# Reading a Nanobody Interface: Which Side Chains Does This Helix Want?

## How the starting design sits

The target is a serine aminopeptidase S33 domain-containing protein from bacteria, and the binder is a nanobody of 125 residues. Every structure and every binding effect described here is computed, not measured; the effects are plausible, but they remain predictions.

Target sequence: MSTQGNPFLHNPHLDGDAFFWPAGRTGILLSHGFTATTAEIRPLAEKLHEKGYTVAAPLLPGHGTSPEDLNRVRWQDWARCGQDTLDRLFETCERVLVGGESMGGLLALTLASQNPKVAGLLLYAPAIVLNMGPADLAKLYLGAPFVTQVPRASLDNGQSWQGYPGLPLKGAIELLAFGKATRAQLSKIHQPLLLFQGRFDTTVAPKAGDIILDGVASTVKTRYWMEKSHHTLTLDVELDEIADRTIEFIEQLLLH

Starting binder sequence: EVQLQASGGGFVQPGGSLRLSCAASGYDVSRVAMGWFRQAPGKEREFVSAIRALSKGTTYYADSVKGRFTISRDNSKNTVYLQMNSLRAEDTATYYCAPVWPRNDDSVTPMYDYWGQGTQVTVSS

The predicted pose of the binder on its target:
Amino acid sequence: MSTQGNPFLHNPHLDGDAFFWPAGRTGILLSHGFTATTAEIRPLAEKLHEKGYTVAAPLLPGHGTSPEDLNRVRWQDWARCGQDTLDRLFETCERVLVGGESMGGLLALTLASQNPKVAGLLLYAPAIVLNMGPADLAKLYLGAPFVTQVPRASLDNGQSWQGYPGLPLKGAIELLAFGKATRAQLSKIHQPLLLFQGRFDTTVAPKAGDIILDGVASTVKTRYWMEKSHHTLTLDVELDEIADRTIEFIEQLLLH
Amino acid sequence: EVQLQASGGGFVQPGGSLRLSCAASGYDVSRVAMGWFRQAPGKEREFVSAIRALSKGTTYYADSVKGRFTISRDNSKNTVYLQMNSLRAEDTATYYCAPVWPRNDDSVTPMYDYWGQGTQVTVSS
């Protein structure tokens, strides 16, 4: 089913479908965030593909269809989709990095923890710890049996973000479960790691980056604070700098 | 195989100028952070200058060389340069170029323990 024209999606005119763009023998798996589609990482993917990297971006289960579908999936479905995409990349690429924004960052961490052959991680506002207090958690857990989704402010006040306009509650509980599962596996990650965090991010807790950097066994780790950016880094005002630092990191890694 | 060839050293009087070159083969210098380091006999190797990759090309300098040295890159020749002006006796050293890991605090770390041959700069009154 195509994401274009889907009435469940904010900005239904955008192309949020899965894609696989062949190029060189260094491949990049890029995963979108919770409730989003590939549209949010497509601008970054285009910049990377333009530089000669093969780029694959899955449309994760329950996304790009309906909020009800997102409420039916488990995080293991997301992990399996990511693994399948990774396997496909390794058919033609000798080196593969895994990356993603928000929930997609959790998927990148999970894939790296389970696949020693992964060459490195590219994390954009990874959602290891959300900015939720006890009241937010109570509303989530108490509401989920009775309500499919709740309203939320759009992340795209004139930006090109595609995704569900509401927050599917059972899916959000699954996202929290995914974060816990990912956090438990951080010590298995040894690969070089690049991390971006936005200074104005109110979705992911500021300490999320510290938890990742302290928990991984990687000896090469680099973090950039994006001083003008919010949560959806790949659609924000510093995308060119993010792309440049990403390309620089990949090229340093390939040289090493 | 990655190779870096530093050249352009020589003998110069105080106040003089030299331009060092670092020609790379096996990779694209425009896509990696590159740095210059120097080592005088009996002293520790020290950072001189670095340039970040790609369009921004942010540059960094050790305090001792700010205002006198300029790092640049010519992508068509796959070469990084160090223009050294107003040279002083304390600039006497063997100069090396290397790819570097940029750090958050505007500092850099060499990627390799191996440095190659380098190029000698001698500033003598």
């Amino acid at each position: 089913m195509s994401t274009q024209g889907n009435p469940f999606l904010h900005n239904p005119h955008l192309d949020g479908d899965a894609f696989f763009w062949p190029a060189g023998r260094t491949g990049i798996l890029l995963s979108h965030g919770f409730t989003a589609t590939t549209a949010e990482i497509r601008p970054l993917a285009e910049k990377l593909h333009e530089k000669g990297y093969t780029v694959a971006a899955p449309l994760l289960p329950g996304h790009g269809t309906s909020p009800e579908d997102l409420n039916r999936v488990r995080w293991q479905d997301w992990a399996r989709c990511g693994q399948d995409t990774l396997d496909r990349l390794f058919e033609t690429c000798e080196r593969v990095l895994v990356g993603g924004e928000s929930m997609g960052g959790l998927l990148a961490l999970t894939l790296a923890s389970q696949n020693p052959k992964v060459a490195g991680l590219l994390l954009y506002a990874p959602a290891i710890v959300l900015n939720m207090g006890p009241a937010d958690l109570a509303k989530l857990y108490l509401g989920a049996p009775f309500v499919t989704q709740v309203p939320r402010a759009s992340l795209d006040n004139g930006q090109s973000w595609q995704g569900y306009p509401g927050l599917p509650l059972k899916g959000a509980i699954e996202l929290l479960a995914f974060g816990k599962a990912t956090r438990a596996q951080l010590s298995k990650i040894h690969q070089p790691l690049l991390l971006f965090q936005g200074r104005f991010d109110t979705t992911v807790a500021p300490k999320a980056g510290d938890i990742i950097l302290d928990g991984v066994a990687s000896t090469v780790k680099t973090r950039y604070w994006m001083e003008k950016s919010h949560h959806t880094l790949t659609l924000d005002v510093e995308l060119d700098e993010i792309a440049d630092r990403t390309i620089e990191f990949i090229e340093q890694l390939l040289l090493h | 195989e990655v190779q870096l060839q530093a050249s352009g050293g020589g003998f110069v009087q105080p106040g003089g100028s030299l331009r060092l070159s670092c020609a790379a083969s096996g990779y694209d210098v425009s896509r990696v952070a590159m740095g210059w380091f120097r080592q005088a006999p009996g002293k520790e190797r020290e950072f001189v200058s670095a340039i970040r990759a790609l369009s921004k090309g942010t540059t960094y300098y050790a305090d001792s060389v700010k205002g006198r040295f300029t790092i640049s890159r010519d992508n068509s020749k796959n070469t990084v340069y160090l223009q050294m002006n107003s040279l002083r006796a304390e600039d006497t050293a063997t100069y090396y170029c290397a790819p570097v890991w940029p750090r958050n605090d505007d500092s850099v770390t060499p990627m390799y323990d191996y440095w190659g041959q380098g190029t000698q700069v001698t500033v003598s009154s």

Residues are numbered sequentially along each chain, so the binder's numbers are not a standard antibody scheme.

In the model, the nanobody sits mainly on the target's helical segment from D244 to L255, and its CDR3 also reaches the strand residues V220 to Y224. From CDR1, binder R31 forms a salt bridge with target E251, V32 packs against E251 and Q252, and Y27 lies on L255. From CDR2, R52 pairs with E248, while L54 and S55 meet D244. From CDR3, W101 covers V220, Q252 and H256, and P99 rests on L255. This is the first working design. Each candidate below changes one residue of the working design as it then stands.

## CDR2 beside the acidic helix

Problem: L54 is a greasy side chain in the binder's CDR2. Explain whether the L54R variant gains or loses affinity for the target compared with the working design.

Solution: Neither; affinity is predicted to be about the same, and the working design stays as it is. L54 packs on target D244 and I247. R54 keeps touching D244 and adds a salt bridge to it, but it loses I247 and comes near K51, another positive charge. A likely reading is that the new attraction is offset by these costs. Shifts elsewhere are mixed too: binder R31 lets go of K51, while P102 and R103 gain backbone hydrogen bonds to T222 and R223.

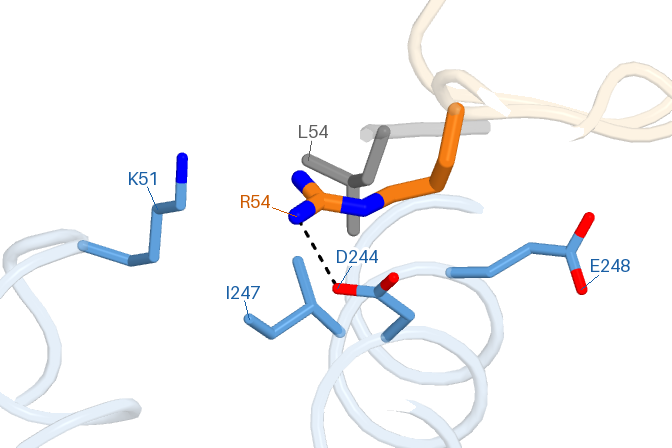
L54R in close-up, with the old side chain in gray, the new one in orange and target residues K51, D244, I247 and E248 in blue. Throughout, dashed lines are the polar contacts of just the one model drawn; the text follows the consensus of the predictions, so the two can differ.

## CDR1 along the helix

Problem: V32 sits in the middle of CDR1. Does the V32N variant outperform the working design at binding?

Solution: Yes, it is predicted to outperform it, and V32N is carried forward. V32 offers only packing, against target E251 and Q252. N32 makes a side-chain hydrogen bond to the backbone of E251 and another to Q252, and it packs on Q252 and L255. The probable gain is that a polar side chain can bond with polar groups that valine can only touch. The mutation is not free of side effects: R31 loses its contacts with K51, and N104 loses a hydrogen bond to the backbone of R223.

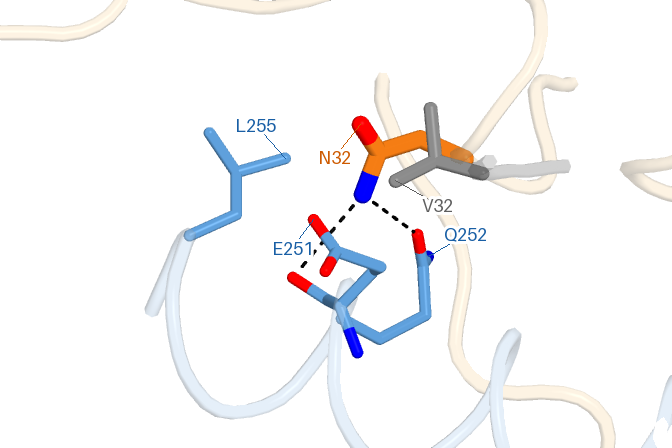
V32N in close-up, with target residues E251, Q252 and L255.

Problem: Y27 lies near the start of CDR1. How is binding affected by Y27R, now that N32 is in place?

Solution: Positively, according to the prediction, and Y27R joins the working design. Y27 packs on target L255; R27 packs on both L254 and L255. Arginine's long side chain may simply cover more here, and its positive charge should be welcome on a surface with several acidic residues. Part of the gain may come from elsewhere, since R31 regains its contacts with K51 and binder K56 forms a salt bridge with E241.

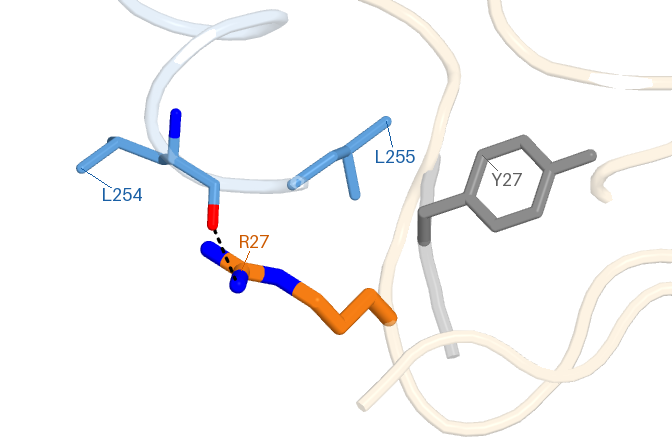
Y27R in close-up, with target residues L254 and L255.

Problem: A33 is a small CDR1 residue whose backbone already hydrogen-bonds to target Q252. Should A33L go into the affinity-maturation round?

Solution: Yes; it is predicted to boost binding, and it is carried forward. A33 packs on E248 alone. L33 packs on E248 and Q252 and keeps the backbone hydrogen bond, so the likely benefit is a larger nonpolar side chain filling more of the contact. Around it, V29 now packs on L255 and R52 gains a salt bridge with E241, although R52 gives up its hydrogen bond to Y224 and R31 no longer packs on K51.

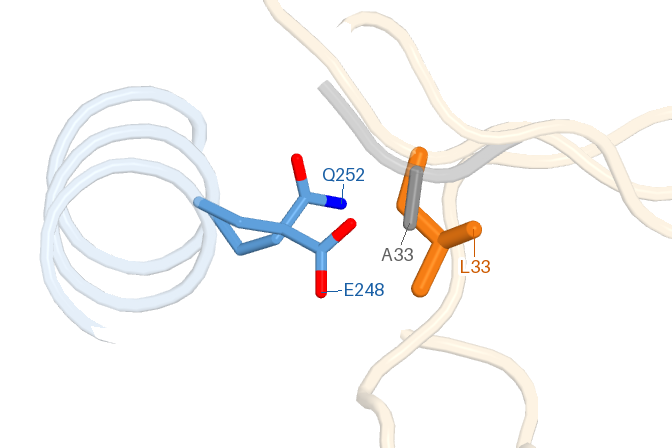
A33L in close-up, with target residues E248 and Q252.

Problem: Position 33 now holds leucine. Explain whether the L33S variant gains or loses affinity for the target compared with the working design.

Solution: It loses affinity, by a large margin in the prediction, so L33 stays. S33 gains a side-chain hydrogen bond to target E248 and keeps the backbone bond to Q252, but the packing on both residues is gone. The inference is that nonpolar bulk matters more here than one extra polar contact. The losses spread as well: V29 leaves L255, and R52 loses its salt bridge with E241.

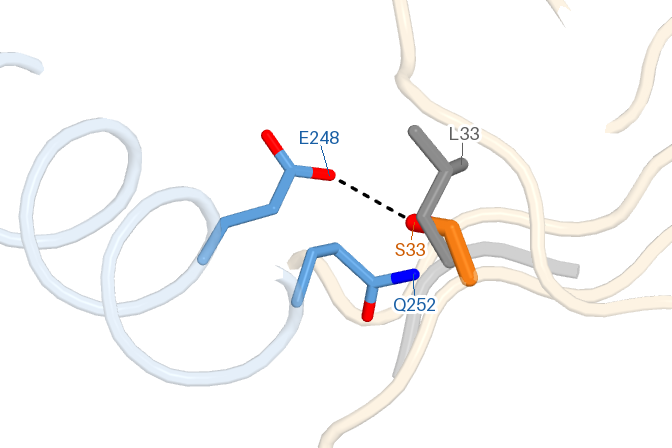
L33S in close-up, with target residues E248 and Q252.

## CDR2 at D244

Problem: S55 is a small polar residue in CDR2. Does the S55D variant outperform the working design at binding?

Solution: No, the two are predicted to perform about alike, and S55 is kept. S55 hydrogen-bonds to target D244. D55 loses that bond and places a negative charge near D244's own, which should be unfavorable. R52 also loses its salt bridge with E241, while L54 picks up packing on E248. The contacts do not really explain why the predicted cost is so small.

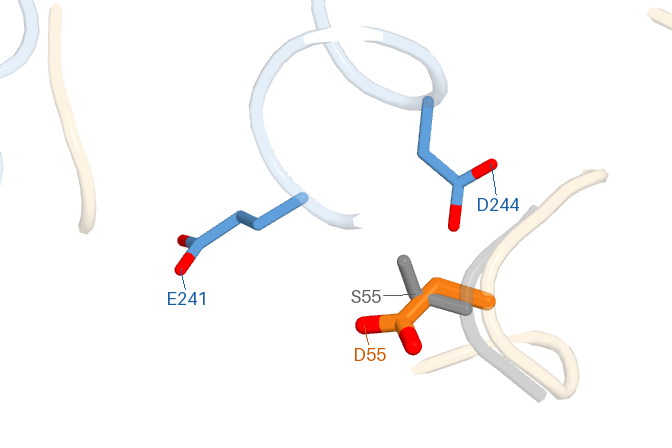
S55D in close-up, with target residues E241 and D244.

Problem: L54 comes up a second time, now trimmed to alanine. How is binding affected by L54A?

Solution: It isn't, really, as far as the prediction goes, and the working design keeps L54. The leucine packs on target D244 and I247; A54 is too short to hold any steady contact, and the neighboring S55 loses its hydrogen bond to D244. Since so much contact can vanish at so little predicted cost, this edge of the interface probably contributes little.

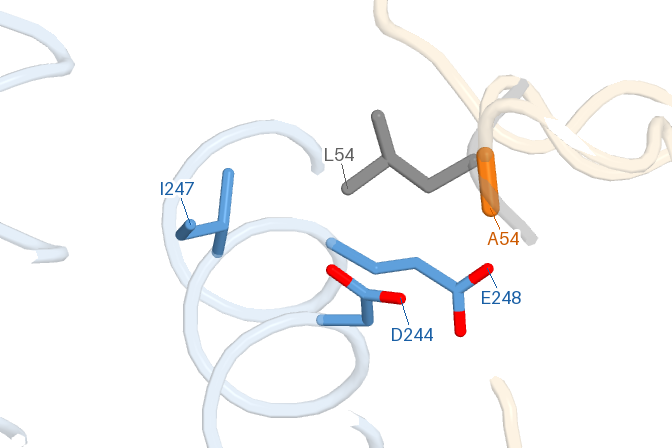
L54A in close-up, with target residues D244, I247 and E248.

## CDR1 at position 32

Problem: Asparagine and aspartate are almost the same size but differ in charge. Should N32D go into the affinity-maturation round?

Solution: No; it is predicted to undermine binding severely, and N32 stays. N32 hydrogen-bonds to the backbone of target E251 and to Q252, and packs on Q252 and L255. For D32 the model finds no placement it can trust, so there are no new contacts to read. A plausible cause is charge: aspartate brings a negative group close to the acidic E251.

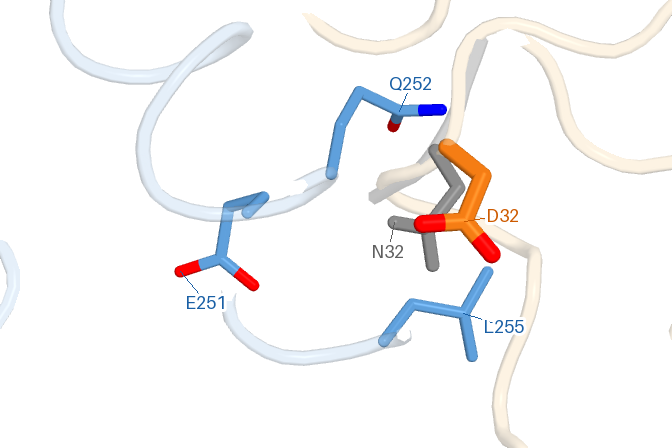
N32D in close-up, the variant laid onto the earlier design's pose, with target residues E251, Q252 and L255.

Problem: Serine is polar like asparagine, but smaller and uncharged. Explain whether the N32S variant gains or loses affinity for the target compared with the working design.

Solution: It loses affinity, and the predicted drop is large; N32 stays. S32 keeps the hydrogen bond to target Q252 but loses the one to the backbone of E251, along with its packing on Q252 and L255. Serine is probably too short to do both jobs. Nearby, V29 and L33 lose packing and R52 loses its salt bridge with E241, while R31 regains contact with K51.

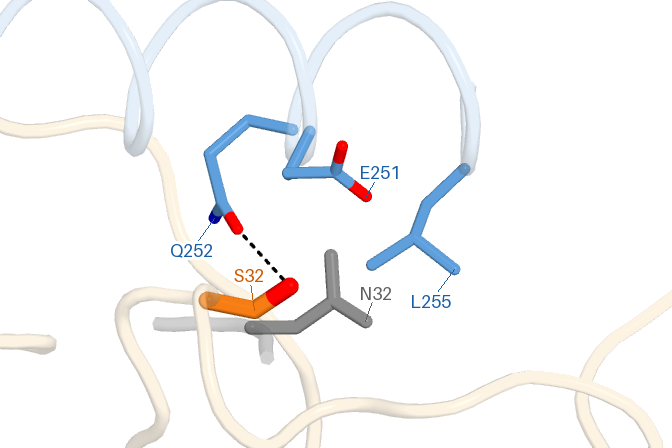
N32S in close-up, with target residues E251, Q252 and L255.

## CDR3 and CDR1, from T222 to L255

Problem: P102 is in CDR3, facing the target's strand. Does the P102G variant outperform the working design at binding?

Solution: No, it is predicted to underperform by a wide margin, and P102 is kept. P102 packs on target T222 and makes a backbone hydrogen bond to it. G102 keeps the bond but, having no side chain, loses the packing. Glycine also makes a loop more flexible, which may add to the cost. Further away, V29 loses L255, R52 loses E241 and Y60 loses its hydrogen bond to R245.

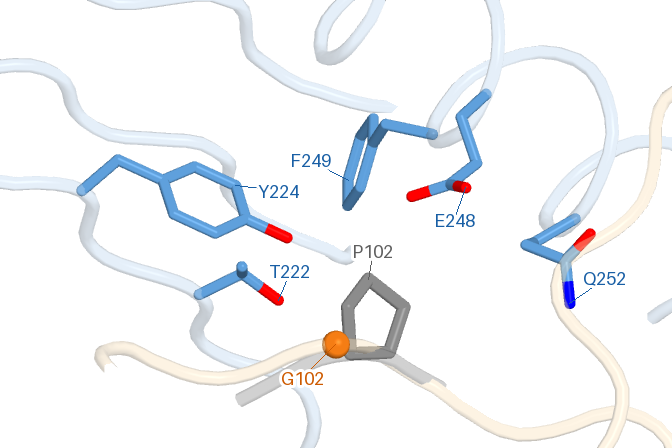
P102G in close-up, with target residues T222, Y224, E248, F249 and Q252.

Problem: R27 is positively charged; glutamate would reverse that. How is binding affected by R27E?

Solution: Negatively, and strongly so in the prediction; R27 stays. In the working design, R27 hydrogen-bonds to the backbone of target L254 and packs on L255. With E27 the model gives no dependable pose, so its contacts cannot be compared. The charge reversal is the likely culprit, as this helical surface already carries several acidic residues.

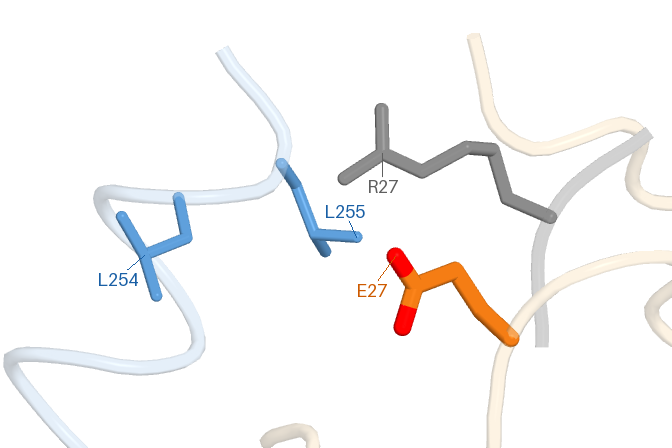
R27E in close-up, with target residues L254 and L255.

Problem: P99 sits near the start of CDR3. Should P99H go into the affinity-maturation round?

Solution: No; it is predicted to undermine binding badly, and P99 is kept. P99 packs on target L255, one nonpolar residue against another. No reliable pose emerges for H99. Histidine is bulkier and more polar than proline, so it may fit poorly against L255, but the model does not show how.

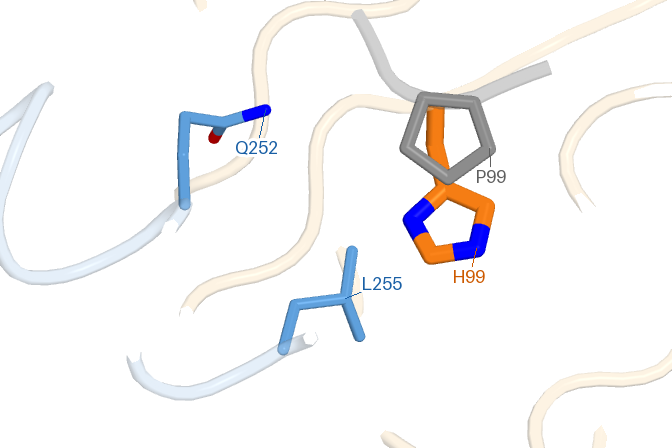
P99H in close-up, the variant laid onto the earlier design's pose, with target residues Q252 and L255.

Problem: Valine was the original residue at position 32, but its CDR1 neighbors have since changed. Explain whether the N32V variant gains or loses affinity for the target compared with the working design.

Solution: It loses affinity, according to the prediction, though less drastically than N32D or N32S; N32 stays. V32 packs on target E251, Q252 and L255, yet both of asparagine's side-chain hydrogen bonds disappear. Packing alone seems not to replace them. L33 also loses its contacts with Q252, while R52 gains some with Y224.

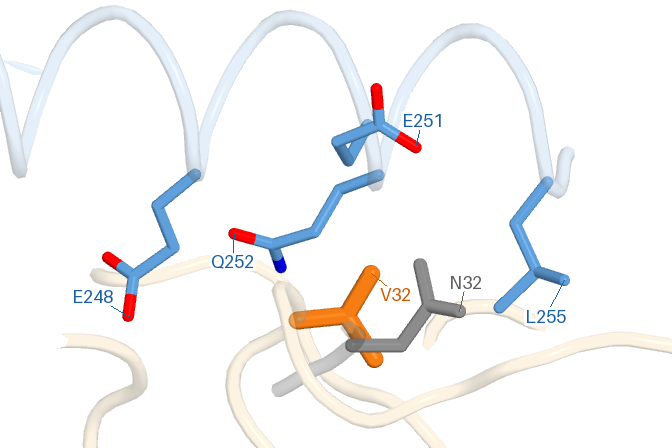
N32V in close-up, with target residues E248, E251, Q252 and L255.

Problem: W101 is the large aromatic residue of CDR3. Does the W101T variant outperform the working design at binding?

Solution: No, it is predicted to underperform heavily, and W101 stays. The tryptophan packs on five target residues: V220, F249, Q252, L253 and H256. For T101 the model offers no pose worth trusting. Threonine is far too small to cover the same area, which is the probable reason.

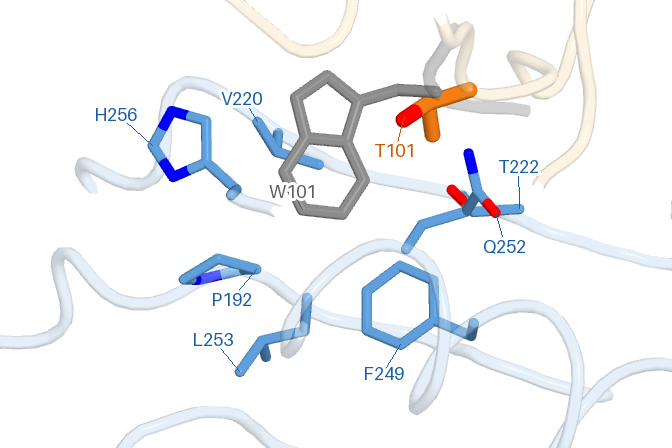
W101T in close-up, the variant laid onto the earlier design's pose, with target residues P192, V220, T222, F249, Q252, L253 and H256.

## The whole interface

The best design overall is the starting nanobody with V32N, Y27R and A33L. Together these are predicted to bind far better than the start.

Final binder sequence: EVQLQASGGGFVQPGGSLRLSCAASGRDVSRNLMGWFRQAPGKEREFVSAIRALSKGTTYYADSVKGRFTISRDNSKNTVYLQMNSLRAEDTATYYCAPVWPRNDDSVTPMYDYWGQGTQVTVSS

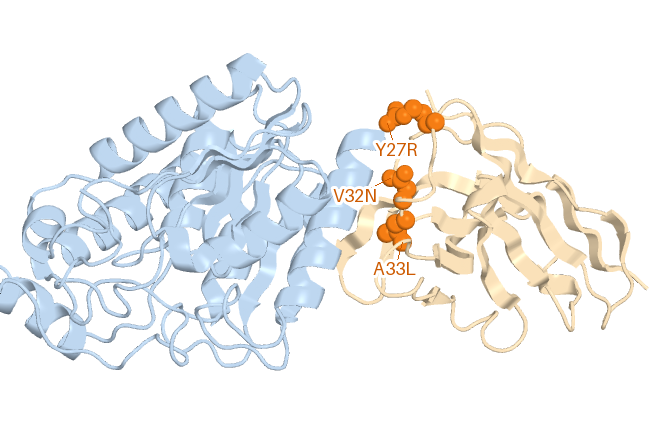
The whole final complex, with the target in pale blue, the binder in pale orange and the side chains that differ from the start as orange spheres.

## What this target wants from a binder

The predictions favor a CDR1 that lies along the helix and offers a different chemistry at each position. Position 32 wants a side chain that both hydrogen-bonds and packs near E251 and Q252: asparagine does, while valine, serine and aspartate each fall short. Position 33 wants nonpolar bulk against E248 and Q252, with leucine favored over alanine and serine. Position 27 favors arginine over tyrosine, and glutamate there is best avoided.

In CDR3, the predictions favor keeping W101 as a broad aromatic cover, P99 against L255 and P102 against T222. Only one replacement was tried at each, so other residues remain open questions.

CDR2 looks more forgiving. L54 tolerates arginine or alanine, and S55 tolerates aspartate, with little predicted change, so these positions seem poor places to look for large gains. The broader caution is to avoid adding negative charge near the helix's acidic residues, particularly from CDR1, and to avoid trimming the side chains that pack on Q252.